# Antibody edits against bacterial lactoylglutathione lyase

This site on bacterial lactoylglutathione lyase mixes valines with acidic and basic side chains, many of them on loops. A binder has to cover nonpolar surface while compensating any charged or polar group that it shields from water.

Target sequence: MLTHAPMTTILPVKDLSRACDFYGKTLGLSATGLQADGKFLFNCNGGAVLALFPKPEGTRAEHTAVSFRVDDIVSEIRDLESRGVKFQDYDLPGFKTVGHVCVLGSEKAAWFNDPEGNILCLHEDVGAR

Starting antibody Fv: VH: EVQLVQSGAEVKKPGASVKVSCKASGYYFEIYEIYWVRQAPGQGLEWIGEIDPVDKEENFNEKFKSRATLTVDTSTSTAYLELSSLRSEDTAVYYCARGSRLDYWGQGTLVTVSS VL: DIQMTQSPSSLSASVGDRVTITCKASQNIDGYLAWFQQKPGKAPKGLIRSASSLQSGVPSRFSGSGSGTDFTLTISSLQPEDFATYYCQQYYNFPVTFGQGTKVEIK

The prefixes H: and L: mark the antibody's heavy and light chains, and unprefixed residues belong to the target. Numbering is sequential along each chain. Every structure and every effect on binding described here is computed, not measured. Each mutant is built on and compared with the template, the best design so far.

## H:Tyr28Glu

H:Tyr28Glu scores far below the template. The tyrosine, in CDR-H1, rests against Val98 and Gly99 of the target, while the mutant cannot be placed reliably. Glutamate probably makes a poor cover for this uncharged patch.

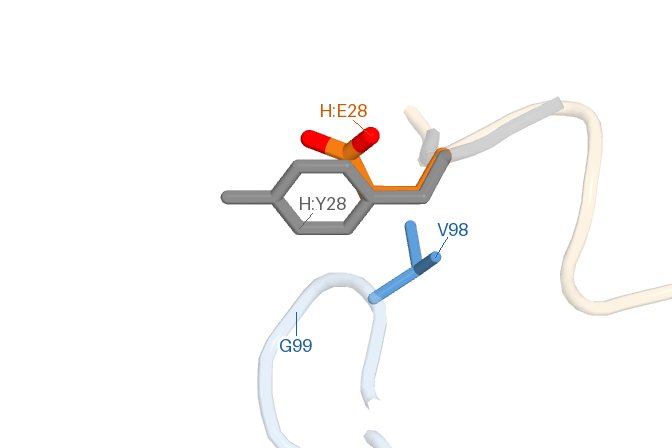
H:Tyr28Glu is shown with the old side chain in gray, the new one in orange, and target Val98 and Gly99 in blue. Throughout, dashed lines are the polar contacts of just the one model drawn; a bond that most other predictions lack is treated as absent in the text.

## L:Tyr32Leu and L:Ser53Ala

Together, L:Tyr32Leu and L:Ser53Ala are predicted to be very damaging. In the template, L:Tyr32 of CDR-L1 lies against Asp125 and Gly127, and L:Ser53 of CDR-L2 meets Asp71. The mutant has no dependable bound model. Both edits remove a hydroxyl beside an acidic residue, but their effects cannot be separated.

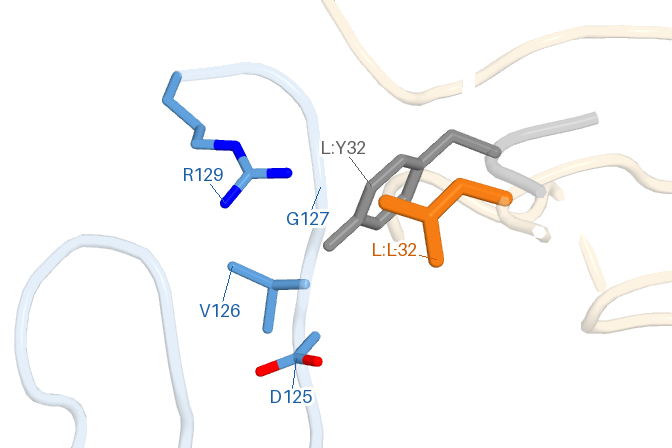
L:Tyr32Leu is shown with target Asp125, Val126, Gly127 and Arg129.

## L:Phe94Leu

With L:Phe94Leu, predicted binding is much weaker. The CDR-L3 phenylalanine lies along Ala128 and Arg129 at the end of the target chain, and the leucine's placement is uncertain. Since leucine is also nonpolar, the ring's size or flat shape seems to matter.

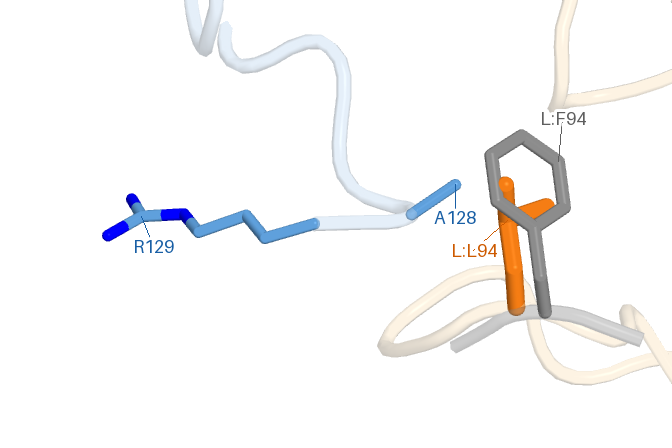
L:Phe94Leu appears beside target Ala128 and Arg129.

## H:Tyr28Asn

H:Tyr28Asn underperforms by a wide margin in silico. The ring that covers Val98 and Gly99 is gone, and no trustworthy complex emerges. A neutral replacement fares poorly just as glutamate does, which points to lost packing more than added charge.

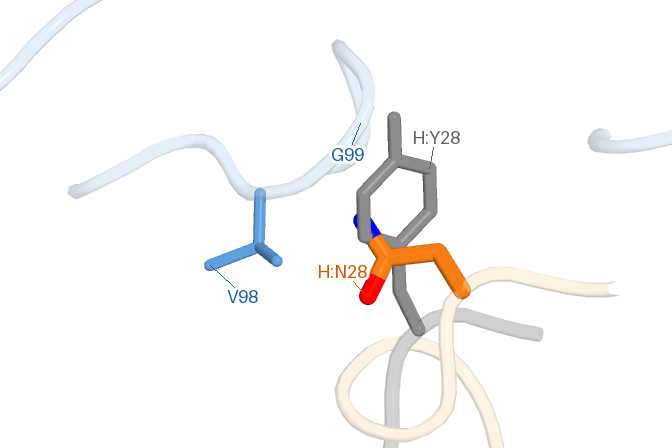
H:Tyr28Asn appears beside target Val98 and Gly99.

## H:Arg101Lys and L:Asn93Gly

The mutant carrying H:Arg101Lys and L:Asn93Gly outperforms the template in silico, and both edits are carried forward. In CDR-H3, lysine keeps arginine's hydrogen bonds to the backbone of Asp71 and Asp125 and its salt bridge with Glu124. It gives up the Asp71 salt bridge and the packing against Glu124. In CDR-L3, L:Gly93 only grazes Ala128, as the asparagine does. These contacts do not explain the gain, and this mutant alone cannot assign it to either edit.

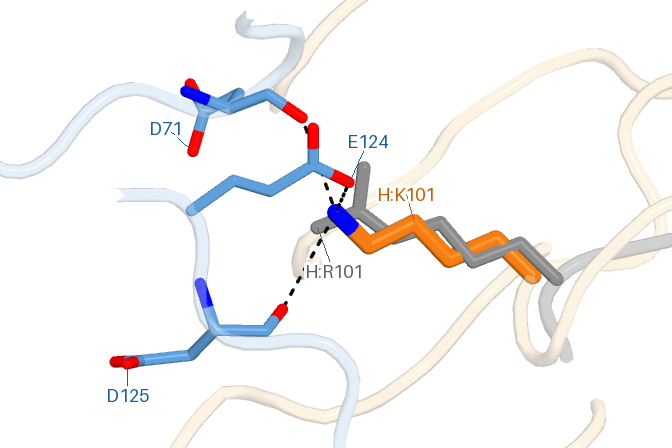
H:Arg101Lys is shown among target Asp71, Glu124 and Asp125.

## H:Ile31Leu

H:Ile31Leu is predicted to be advantageous and joins the template. This CDR-H1 residue still touches Val98 and Val101 and keeps its backbone hydrogen bond to Lys108, but it leaves Val103. Elsewhere, H:Lys101 and L:Arg49 gain salt bridges with Asp71 and L:Tyr91 settles against Val126, while L:Ser53 loses a hydrogen bond to Asp71. Moving the side chain's branch point outward may let the whole interface seat better.

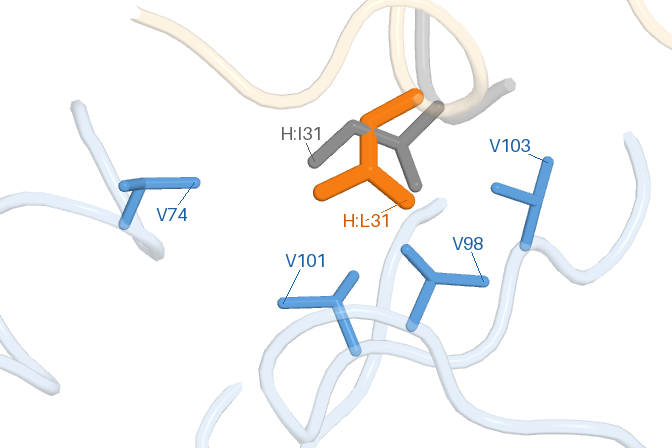
H:Ile31Leu is shown with target Val74, Val98, Val101 and Val103.

## H:Leu31Thr and L:Tyr32Trp

Combining H:Leu31Thr with L:Tyr32Trp is predicted to be very harmful. The template sets leucine against Val98 and Val101 and tyrosine against Asp125 and Gly127, but the mutant's contacts cannot be read reliably. Threonine may be too small and polar for the valines, tryptophan may be too bulky, or both.

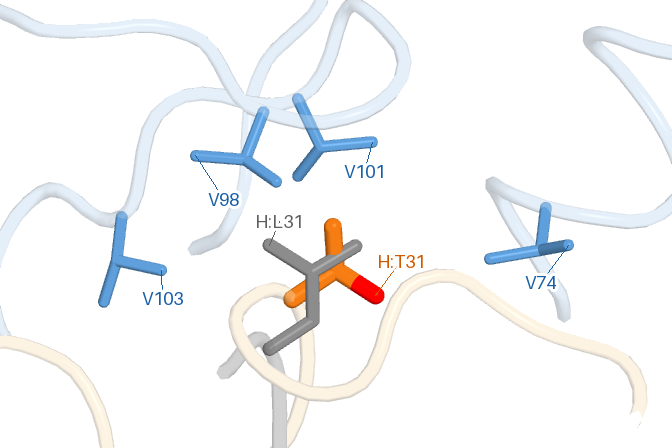
H:Leu31Thr appears with target Val74, Val98, Val101 and Val103.

## H:Glu33Asp and H:Ser100Asp

The pair H:Glu33Asp and H:Ser100Asp scores below the template. H:Asp33 in CDR-H1 retains the salt bridge with Arg129. In CDR-H3, H:Asp100 trades serine's hydrogen bond to the Val126 backbone for packing against that residue and salt bridges with Lys108 and Arg129. H:Glu30 also gains contact with Val98.

However, H:Lys101 loses its Asp71 salt bridge and its bond to the Asp125 backbone, and L:Tyr32 no longer rests on Asp125. The new charge pairs apparently fail to repay these losses, though neither edit is tested alone.

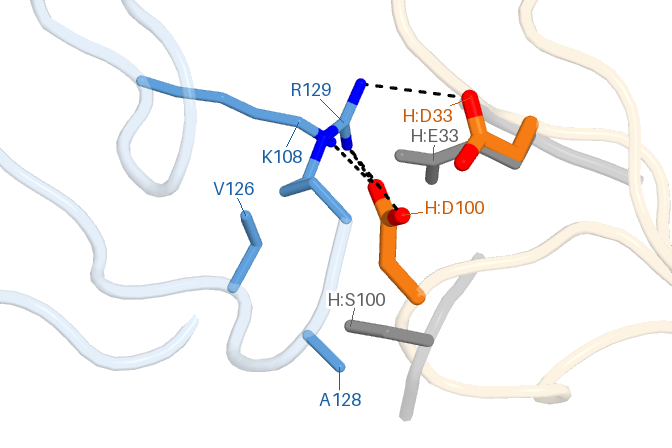
H:Ser100Asp and H:Glu33Asp are shown with target Lys108, Val126, Ala128 and Arg129.

## H:Leu31Phe

Predicted binding is far weaker with H:Leu31Phe. The ring meets Val74 and Gly99 in place of leucine's Val98 and Val101, and the backbone bond to Lys108 disappears. H:Tyr32 picks up Asp72 and Val74, and H:Glu33 pairs with Lys108, but H:Tyr28 leaves Val98 and Gly99 and L:Arg49 loses its Asp72 salt bridge. Phenylalanine appears too large for leucine's space, pushing the antibody into a poorer arrangement.

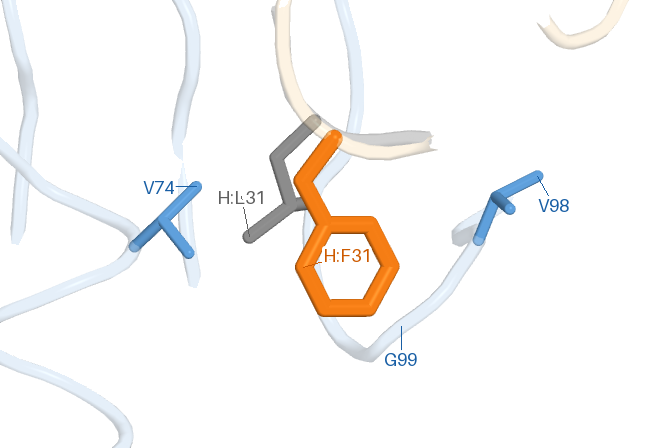
H:Leu31Phe is shown near target Val74, Val98 and Gly99, with the old binder laid onto the new pose.

## H:Lys101Arg

The reversion H:Lys101Arg underperforms in silico. Arginine makes the same bonds to the Asp71 and Asp125 backbone and the same salt bridges with Asp71 and Glu124, and it adds packing against Glu124. This single edit isolates a preference for lysine in this template, although the contacts do not account for it. A compact ammonium group may fit the acidic cluster more easily.

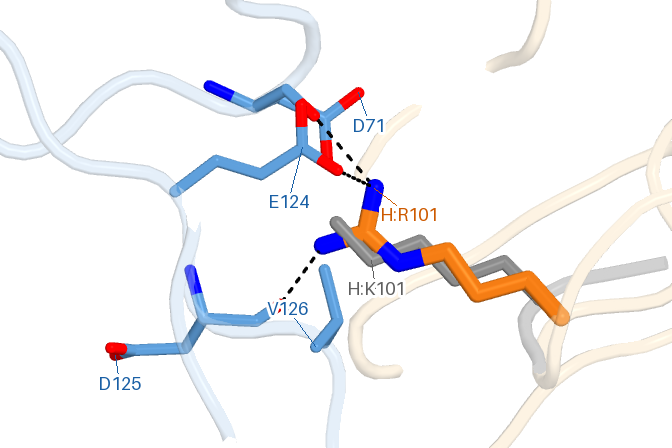
H:Lys101Arg appears among target Asp71, Glu124, Asp125 and Val126.

## H:Leu31Ala and L:Tyr32Arg

H:Leu31Ala with L:Tyr32Arg scores far below the template. The modelling settles on no credible complex. Alanine removes most of the side chain that covers Val98 and Val101, while arginine replaces the ring on Asp125 and Gly127 with a flexible cation. Either edit could be responsible.

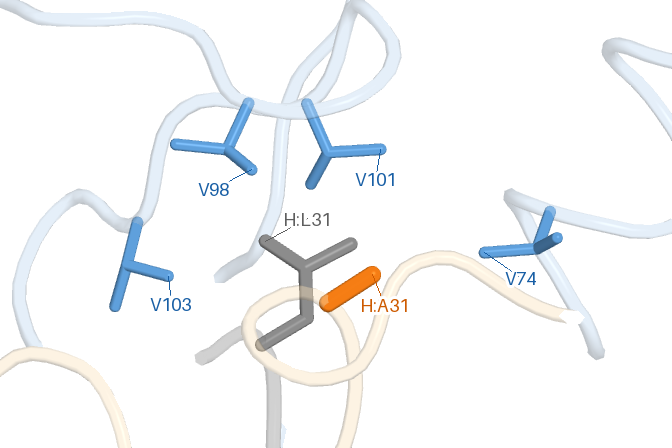
H:Leu31Ala is shown with target Val74, Val98, Val101 and Val103.

## L:Gly31Asp

L:Gly31Asp is predicted to be helpful and becomes part of the template. The CDR-L1 glycine has no consistent contact with the target, whereas aspartate forms a salt bridge with Arg69. The benefit probably comes from adding a charge pair at an unused position without displacing other contacts.

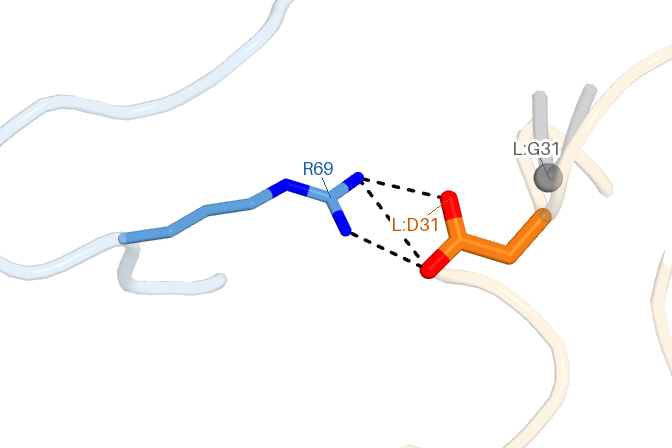
L:Gly31Asp appears beside target Arg69.

## L:Asp31Val

L:Asp31Val weakens predicted binding. The salt bridge gives way to a glancing contact with Arg69. Valine is similar in size but uncharged, which suggests that the carboxylate supplies the benefit.

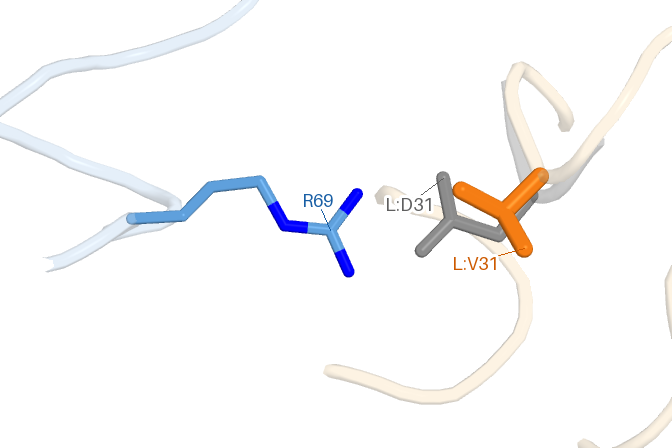
L:Asp31Val appears beside target Arg69.

## H:Tyr28Gln and L:Phe94Ile

The mutant with H:Tyr28Gln and L:Phe94Ile underperforms severely in silico. Glutamine loses tyrosine's hold on Val98 and Gly99 and finds no lasting partner. Isoleucine touches both Ala128 and Arg129, where the template's phenylalanine touches only Ala128. H:Leu31 shifts from Val101 to Val74, H:Tyr32 gains Asp72 and Val74, and L:Arg49 loses its Asp72 salt bridge. The pattern resembles that of H:Leu31Phe and may reflect a similar slip. Single edits at both positions also fare poorly, so neither takes sole blame.

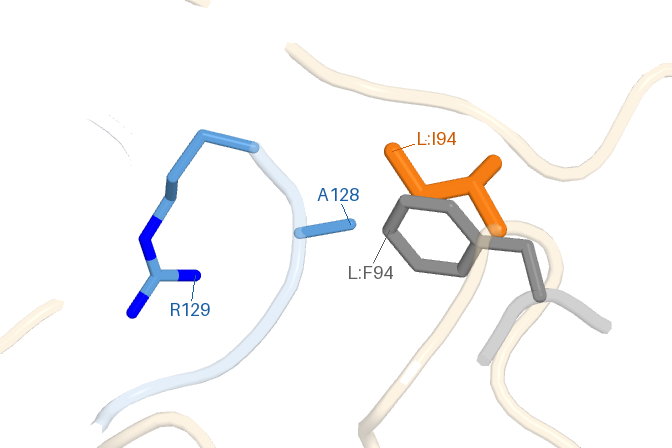
L:Phe94Ile is shown with target Ala128 and Arg129.

## L:Ser50His

L:Ser50His is predicted to be damaging. The CDR-L2 serine donates a hydrogen bond to Asp71, but histidine merely leans against it, and H:Lys101 loses its bond to the Asp71 backbone. The larger side chain probably crowds a spot that both antibody chains use.

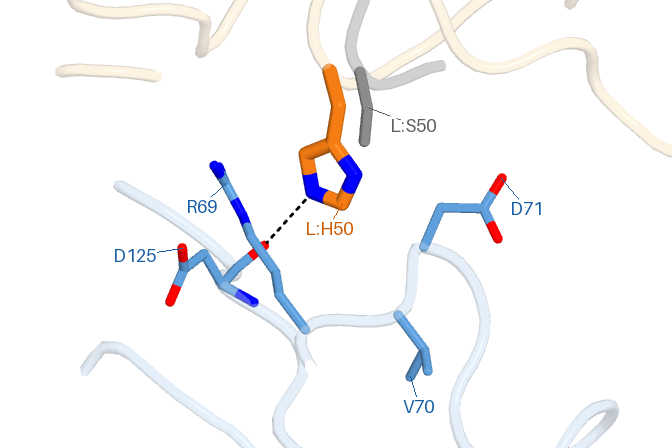
L:Ser50His is shown with target Arg69, Val70, Asp71 and Asp125.

## L:Asp31Ile

L:Asp31Ile scores below the template. Like valine, isoleucine forfeits the salt bridge and only brushes Arg69. Extra nonpolar bulk seems to be no substitute for the charge.

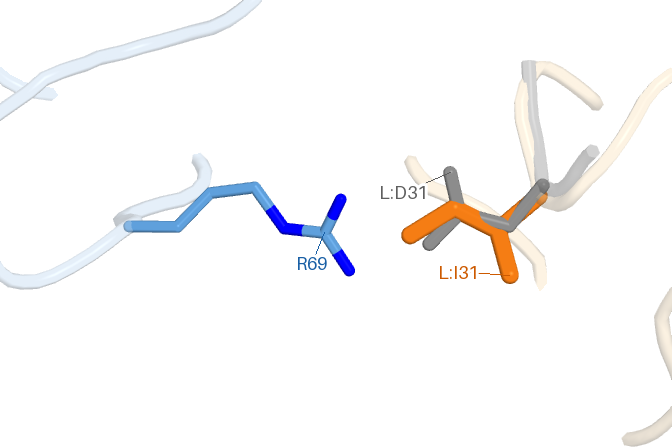
L:Asp31Ile appears beside target Arg69.

## The design with H:Ile31Leu, H:Arg101Lys, L:Gly31Asp and L:Asn93Gly

The best design overall carries these four edits and scores far above the starting antibody. Its interface is predicted with moderate confidence.

Final sequence: VH: EVQLVQSGAEVKKPGASVKVSCKASGYYFELYEIYWVRQAPGQGLEWIGEIDPVDKEENFNEKFKSRATLTVDTSTSTAYLELSSLRSEDTAVYYCARGSKLDYWGQGTLVTVSS VL: DIQMTQSPSSLSASVGDRVTITCKASQNIDDYLAWFQQKPGKAPKGLIRSASSLQSGVPSRFSGSGSGTDFTLTISSLQPEDFATYYCQQYYGFPVTFGQGTKVEIK

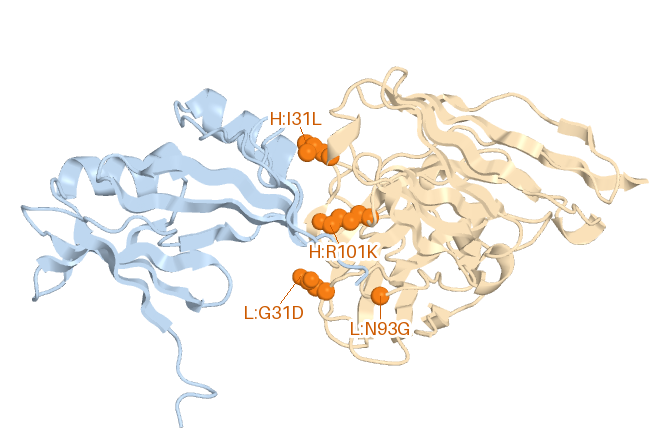
The final complex is shown with the target in pale blue, the binder in pale orange, and side chains that differ from the start as orange spheres.

## What the predictions favor

On the valine-rich patch, the predictions favor tyrosine at H:28 over Val98 and Gly99, and leucine at H:31 against Val98 and Val101. Shape appears to count at H:31, where isoleucine is poorer and phenylalanine much poorer.

At the acidic cluster, they favor lysine at H:101, pairing with Asp71 and Glu124, and a small hydrogen-bonding serine at L:50. The framework residue L:Arg49 pairs with Asp71 and Asp72, although no edit tests it. Nearby, Arg69 is best served by aspartate at L:31.

Along the target's tail, phenylalanine is preferred to leucine at L:94, and H:Ser100, L:Tyr91 and L:Tyr92 bond to the target backbone. L:Tyr32, which hydrogen-bonds to Asp125, looks worth keeping, but the evidence for it and for H:Ser100 comes only from paired edits. Glycine at L:93 has no demonstrated benefit of its own.

The predictions argue against smaller polar residues at H:28, added bulk at H:31 or L:50, and nonpolar residues at L:31. They favor a new salt bridge where it leaves the existing network around Asp71 and Asp125 intact.